Side-chain swaps in a nanobody against a YbaY family lipoprotein

The target, a YbaY family lipoprotein from an unclassified Isoptericola: MRVHARVFAADGAVPTPGASVTVRVLDVSRADASSVRLAETSRDVDAVDGPDGGVVVDLDLTAPDPRADCAVAAHVDVDGSGDVTPGDLVTVQHVGLDLGADEQTLDVPVRRVAG

The starting nanobody: QVQLQESGGGLVQAGGSLRLSCAASGSISSYYAMGWYRQAPGKQREFVAISLGGETHYAGSVKGRFTISRDNAKNTVYLQMNSLEPEDTAVYYCNVPGEEDDYWGQGTQVTVSA

Here is the predicted structure of the unmutated complex.
Amino acid sequence: MRVHARVFAADGAVPTPGASVTVRVLDVSRADASSVRLAETSRDVDAVDGPDGGVVVDLDLTAPDPRADCAVAAHVDVDGSGDVTPGDLVTVQHVGLDLGADEQTLDVPVRRVAG
Amino acid sequence: QVQLQESGGGLVQAGGSLRLSCAASGSISSYYAMGWYRQAPGKQREFVAISLGGETHYAGSVKGRFTISRDNAKNTVYLQMNSLEPEDTAVYYCNVPGEEDDYWGQGTQVTVSA
Repeated sequence: MRVHARVFAADGAVPTPGASVTVRVLDVSRADASSVRLAETSRDVDAVDGPDGGVVVDLDLTAPDPRADCAVAAHVDVDGSGDVTPGDLVTVQHVGLDLGADEQTLDVPVRRVAG
Repeated sequence: QVQLQESGGGLVQAGGSLRLSCAASGSISSYYAMGWYRQAPGKQREFVAISLGGETHYAGSVKGRFTISRDNAKNTVYLQMNSLEPEDTAVYYCNVPGEEDDYWGQGTQVTVSA
């Protein structure tokens, strides 16, 4: 399964050149347990890739269980800390994966962590 | 529409522990992110912890001492605070980001005495 994640700021402030964008695919099926990381990739932001100011990050993964609930999450690490810190941008709402698709493009809105 | 109600604040001695709760008036399982923030008198509100679809992140000042967790069956999120310090004294707010605006609770006071 191939995923093209278009990461863009809902508030219009991203991506910032020099930031790192990490995208993760998570199995979130179990409400009483931590999510399971199925895939992760990162890239640096050199320039805005999309016409709407998005950064496209490509992931490949083994197709999940078709009955799973899988989500796509993004983190824009503005200060290079490696942790989520104020001023970074993160996915704040569910972005679901289409488990029936071999290839898909997803819009992954991110919002600034309130500081 | 989500309403958030914090509880579990109080007075505790330095080195002590408290567990904060945030009850939601809707399903918190439909929201990917939920966080805790705090505000000391005369200071700006600051980030404490966030849960992102089961992943957790913390401010550097609380990392290793505080734990955020969720119980979606009870529509409740928790903040376990251990090894409390006087600098942790603040009103603690629960936060759920919406599409346009964030949802905030009314806050719960935590006071850590020396």

The site combines a largely nonpolar patch around target A73, V90 and V92 with charged residues, including target R24, D83 and R111. All three nanobody CDR loops and part of the framework meet it. Numbering is sequential along each chain, with no antibody scheme.

Every structure and binding outcome here is computed, not measured. Swaps are always in the nanobody, and each variant is built on the current lead, initially the starting design. Only a predicted improvement is carried forward.

1. Problem: CDR1's A33 rests against target V92. Is A33N expected to enhance or reduce affinity? Solution: It is expected to reduce it. No reliable pose emerges, but asparagine may be too large and polar beside valine.

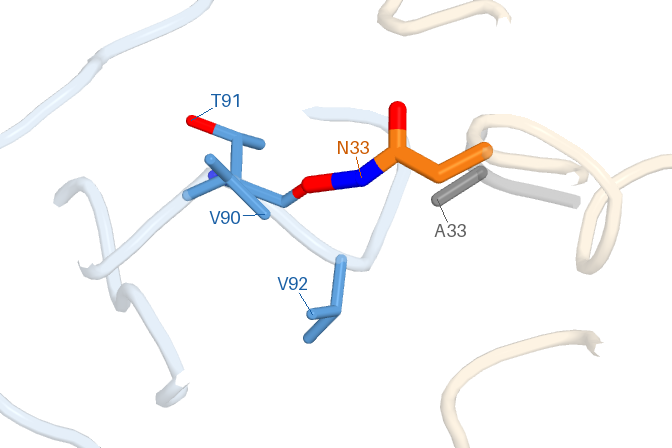
A33N near target V90, T91 and V92, with the old side chain gray, the new one orange and target residues blue. Only one of the repeated predictions is pictured each time, with dashes for its possible hydrogen bonds; a bond that most other predictions lack is treated as absent in the text.

2. Problem: The backbones of nanobody G53 and G98 hydrogen-bond to target S35 and R111, respectively, while CDR2's H57 contacts target V84. Is G53R/H57R/G98N a predicted upgrade for binding? Solution: No, it is a predicted downgrade. Its placement is uncertain, and no single swap can be blamed.

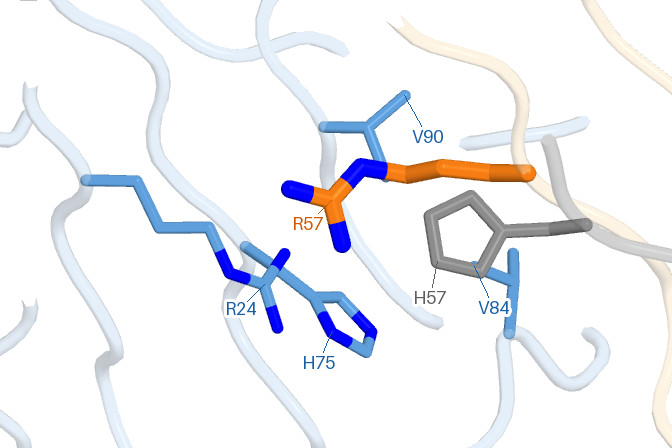
H57R with target R24, H75, V84 and V90.

3. Problem: In CDR1, Y32 lies against target A73, T91, V92 and Q93, and A33 against target V92. CDR3's D102 forms a salt bridge with target R111. Is Y32H/A33S/D102G expected to bind less well than the current lead? Solution: Yes, it is predicted to bind less well. Without a dependable pose, a more polar CDR1 and the missing charge are only possible causes.

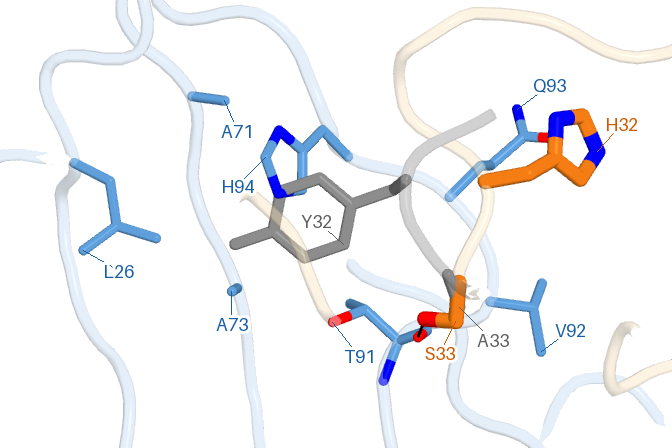
Y32H and A33S with target A73, T91, V92 and Q93.

4. Problem: CDR2's G53 bonds through its backbone to target S35. Does G53L retain less predicted affinity than the current lead? Solution: No, predicted affinity is about the same. The bond disappears and leucine grazes target L26, V28 and S35, perhaps an even trade.

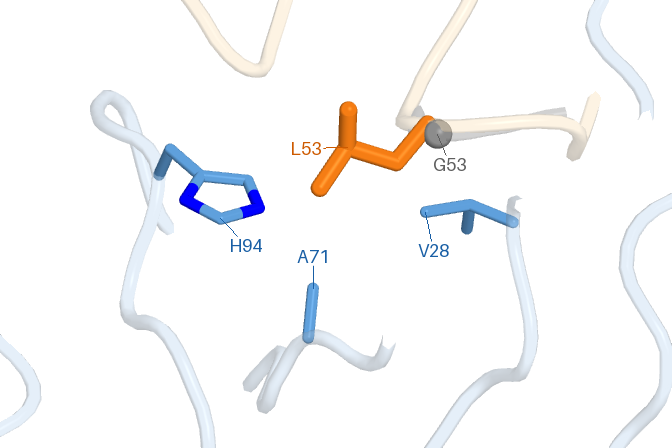
G53L with target V28, A71 and H94.

5. Problem: In CDR2, I50 brushes target V84 and H57 rests on it, while CDR3's E100 just reaches target R111. How does I50V/H57N/E100A affect recognition? Solution: Recognition is predicted to suffer. The pose is unresolved, though smaller side chains might leave target V84 less covered.

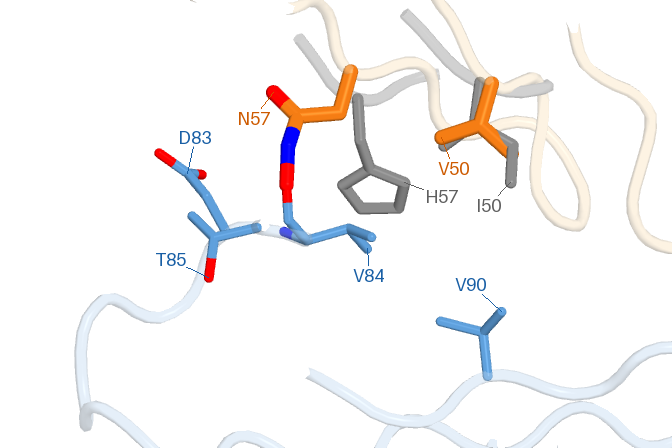
H57N and I50V with target D83, V84, T85 and V90.

6. Problem: Nanobody G54 skims target S34 and S35. In CDR3, P97 sits on target V92 and D101 grazes target R111. Is G54N/P97S/D101N expected to raise or lower affinity? Solution: It is expected to lower it. No trustworthy pose shows why, but losing proline's rigid, nonpolar ring could contribute.

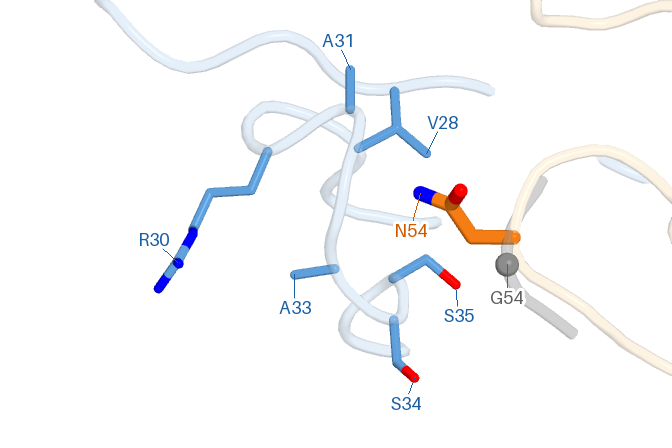
G54N with target V28, A33, S34 and S35.

7. Problem: CDR2's G54 has only glancing contact with target S34 and S35. Is G54Y an upgrade? Solution: No, it is a predicted sideways move. Tyrosine meets target L26, V28 and A71 and hydrogen-bonds to target H94 and, by its backbone, S35. The pose shifts, bringing nanobody Y31 onto target H94 but taking nanobody Y32 off target Q93, so gains and losses may cancel.

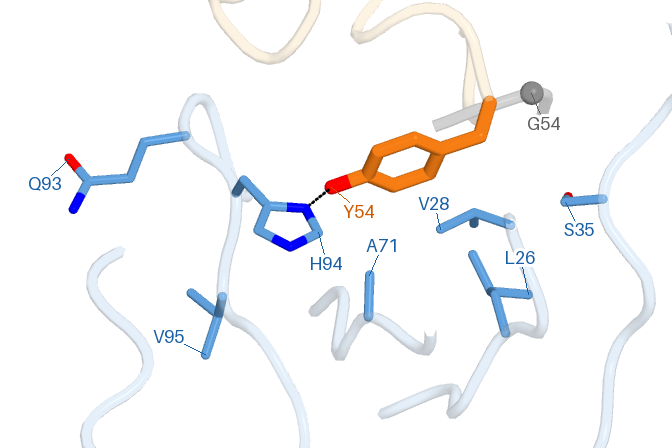
G54Y with target L26, V28, S35, A71 and H94.

8. Problem: Nanobody A33 and E99 contact target V92 and Q93, respectively, and CDR3's G98 backbone bonds to target R111. Would A33N/G98Y/E99L be expected to bind less well? Solution: Yes, it is expected to bind less well. The variant cannot be placed reliably. A33N is unfavorable alone and may account for the loss.

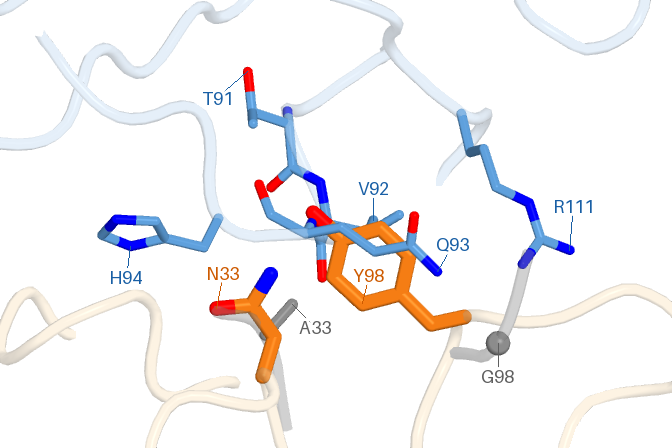
G98Y and A33N laid onto the earlier design's pose, with target V92, Q93 and R111.

9. Problem: CDR3's P97, G98 and E99 engage target V92, R111 and Q93, respectively. Does P97R/G98M/E99V retain less computed affinity? Solution: Yes, it is predicted to retain less. The geometry is uncertain, but a long, charged arginine may suit target V92 poorly.

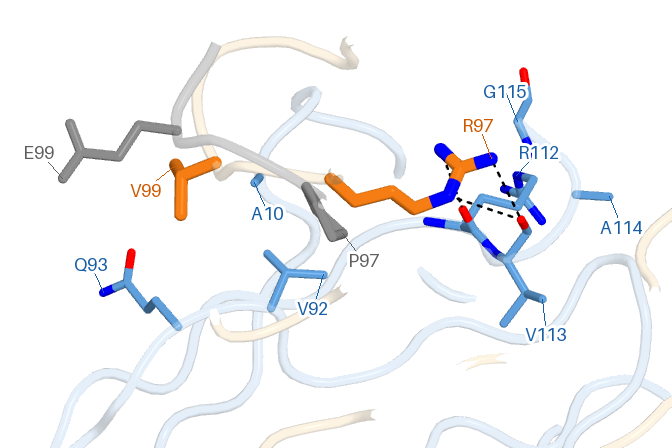
P97R and E99V with target V92, Q93, V113 and A114.

10. Problem: The ring of nanobody Y32 lies against target A73, T91, V92 and Q93. What does Y32F do to recognition? Solution: Predicted recognition improves greatly, and this variant becomes the current lead. Phenylalanine keeps those contacts and adds target H94, while nanobody E55 gains contact with target L26. Removing the hydroxyl probably lets the ring settle without burying a polar group.

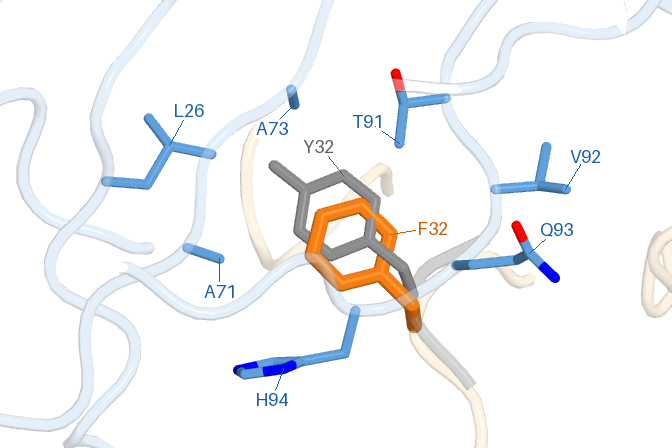
Y32F with target A73, T91, V92, Q93 and H94.

11. Problem: Nanobody G54 now brushes target A33, S34 and S35. Is G54P expected to enhance or reduce affinity? Solution: A large reduction is expected. Proline contacts target L26 and S35, but nanobody F32, G53 and E55 lose their links to target H94, S35 and L26, respectively. Since tyrosine is tolerated here in the starting design, proline's constrained backbone is a likelier cause than bulk.

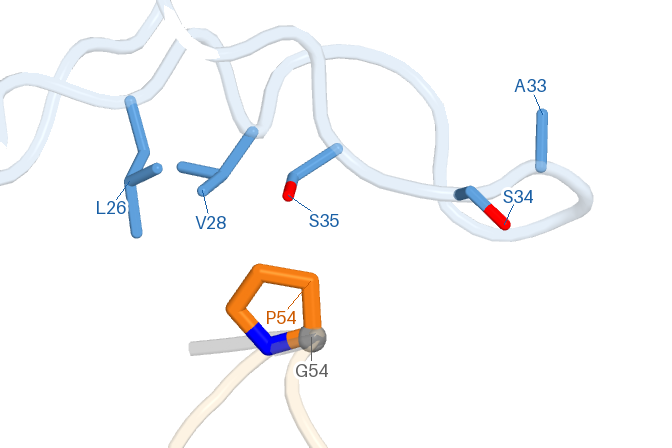
G54P with target L26, V28, A33, S34 and S35.

12. Problem: CDR2's L52 nestles against target V90. Is L52K an upgrade over the current lead? Solution: No, it is a steep predicted downgrade. No convincing pose forms, plausibly because burying lysine's charge against valine is costly.

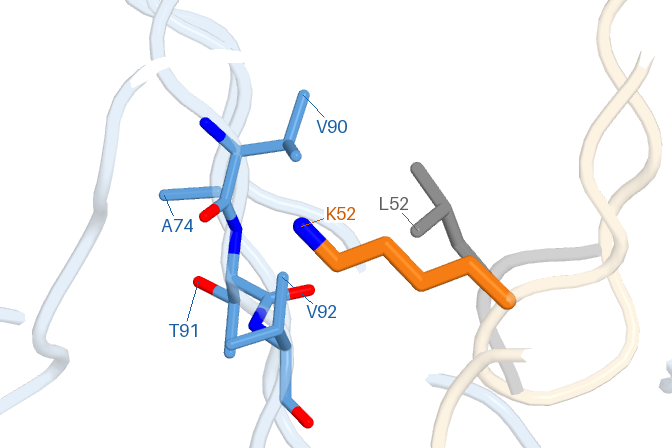
L52K laid onto the earlier design's pose, with target A74, V90, T91 and V92.

13. Problem: Nanobody L52 covers target V90, and the backbones of CDR3's G98 and D101 bond to target R111. Is L52M/G98Y/D101W expected to hold the target less well? Solution: Yes, it is predicted to bind less well. Methionine and tryptophan preserve their positions' contacts, but tyrosine only grazes target R111. Nanobody E99 gains a backbone bond to that arginine, and framework F47 trades target P86 for V113. These mixed changes do not clearly explain the loss.

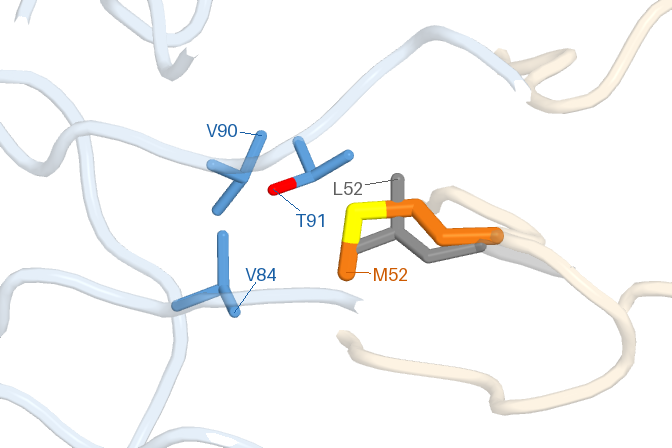
L52M with target V84, V90 and T91.

14. Problem: Nanobody E55 forms salt bridges with target R24 and R37 and contacts target L26. Nanobody L52 and G98 engage target V90 and R111. Does L52Y/E55P/G98I retain less modelled affinity? Solution: Yes, far less is predicted. Tyrosine adds target H75 and V84 and bonds to target A74's backbone, but the salt bridges and the bond from position 98 vanish. The pose shifts, pulling nanobody F32 off target A73 and H94, and nanobody E99 off target Q93. These losses likely outweigh the gains.

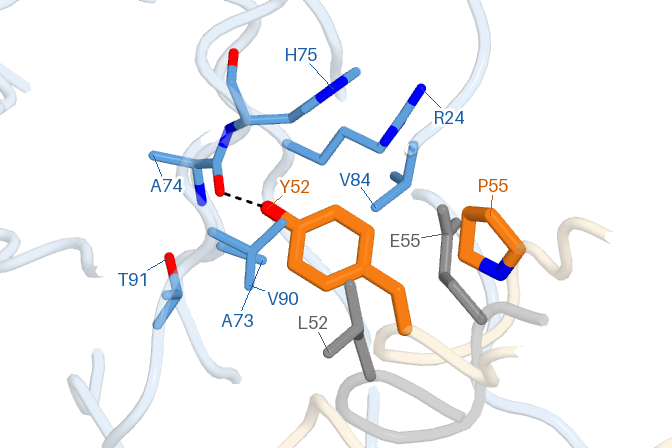
L52Y and E55P with target R24, A74, H75, V84 and V90.

15. Problem: Nanobody F32 spans target A73 and T91 through H94. How does F32I affect recognition? Solution: Predicted recognition suffers. Isoleucine reaches only target T91 and V92. In a shifted pose, nanobody I50 and E100 gain contacts while nanobody A33, G53 and E55 lose some. A branched side chain apparently cannot replace the flat ring.

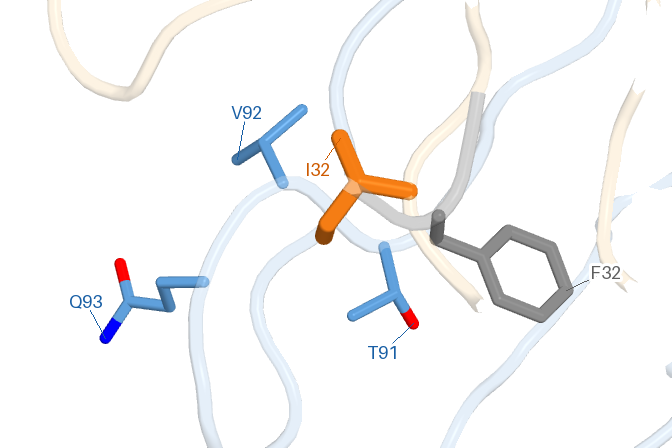
F32I with target T91, V92 and Q93, the old binder laid onto the new pose.

16. Problem: Nanobody F32 covers target A73 and T91 through H94, CDR2's E55 pairs with target R24 and R37, and CDR3's E100 skims target R111. Is F32L/E55F/E100A expected to raise or lower affinity? Solution: It is expected to lower it sharply. Leucine misses target A73 and H94, phenylalanine merely leans on target R24, and alanine still skims target R111. The pose shifts, adding contacts for nanobody Y31 and I50 but separating nanobody A33 and P97 from target V92, and framework K63 from target D83. Losing both the ring at 32 and the acid at 55 may be responsible.

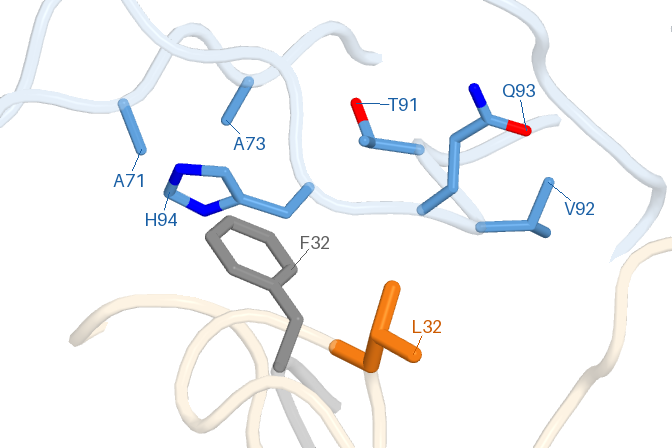
F32L with target A73, T91, V92, Q93 and H94.

17. Problem: Nanobody E55 engages target R24, R37 and L26. In CDR3, G98's backbone bonds to target R111, and E99 touches and hydrogen-bonds to target Q93. Is E55D/G98M/E99P an upgrade? Solution: Yes, it is a predicted upgrade and becomes the current lead. Aspartate keeps glutamate's contacts and adds a backbone bond to target S35, while methionine preserves the bond to target R111. Proline rests on target V92 and Q93, and framework F47 gains target V84. A shorter acid and a stiffer CDR3 may both help, but no swap is tested alone.

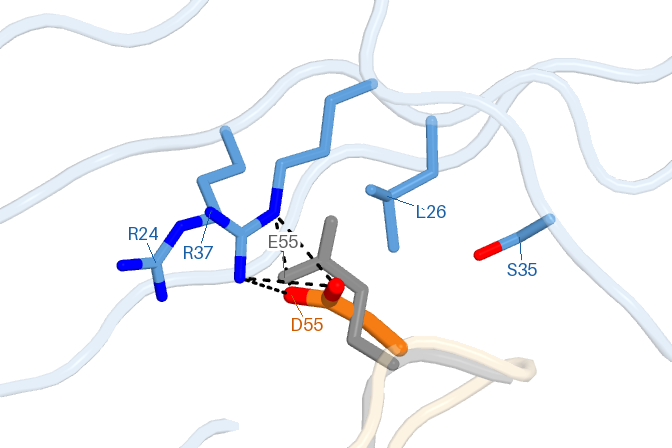
E55D with target R24, L26, S35 and R37.

The best design carries Y32F, E55D, G98M and E99P: QVQLQESGGGLVQAGGSLRLSCAASGSISSYFAMGWYRQAPGKQREFVAISLGGDTHYAGSVKGRFTISRDNAKNTVYLQMNSLEPEDTAVYYCNVPMPEDDYWGQGTQVTVSA

It is predicted to bind far better than the start, with moderate confidence in its interface.

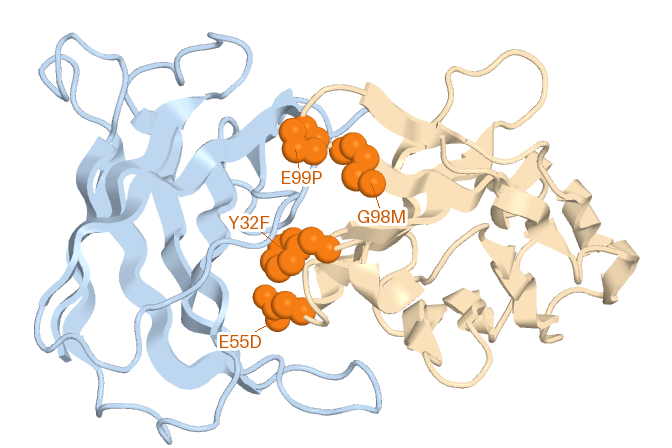
The final complex, with the target pale blue, the binder pale orange and side chains that differ from the start as orange spheres.

What does this target want from a binder? The predictions most clearly favor an aromatic ring without a hydroxyl at nanobody position 32, lying across target A71, A73 and T91 through H94. They also favor small, nonpolar alanine at nanobody 33 beside target V92, and leucine at nanobody 52 against target V90.

Less directly, the combined swaps support an acid at nanobody 55 facing target R24 and R37, prolines at nanobody 97 and 99 over target V92, and a CDR3 that holds target R111 through its backbone and its own D102. In the nanobody, the predictions argue against isoleucine at 32, asparagine at 33, lysine at 52 and proline at 54, and they show no benefit from extra bulk at 53 or 54.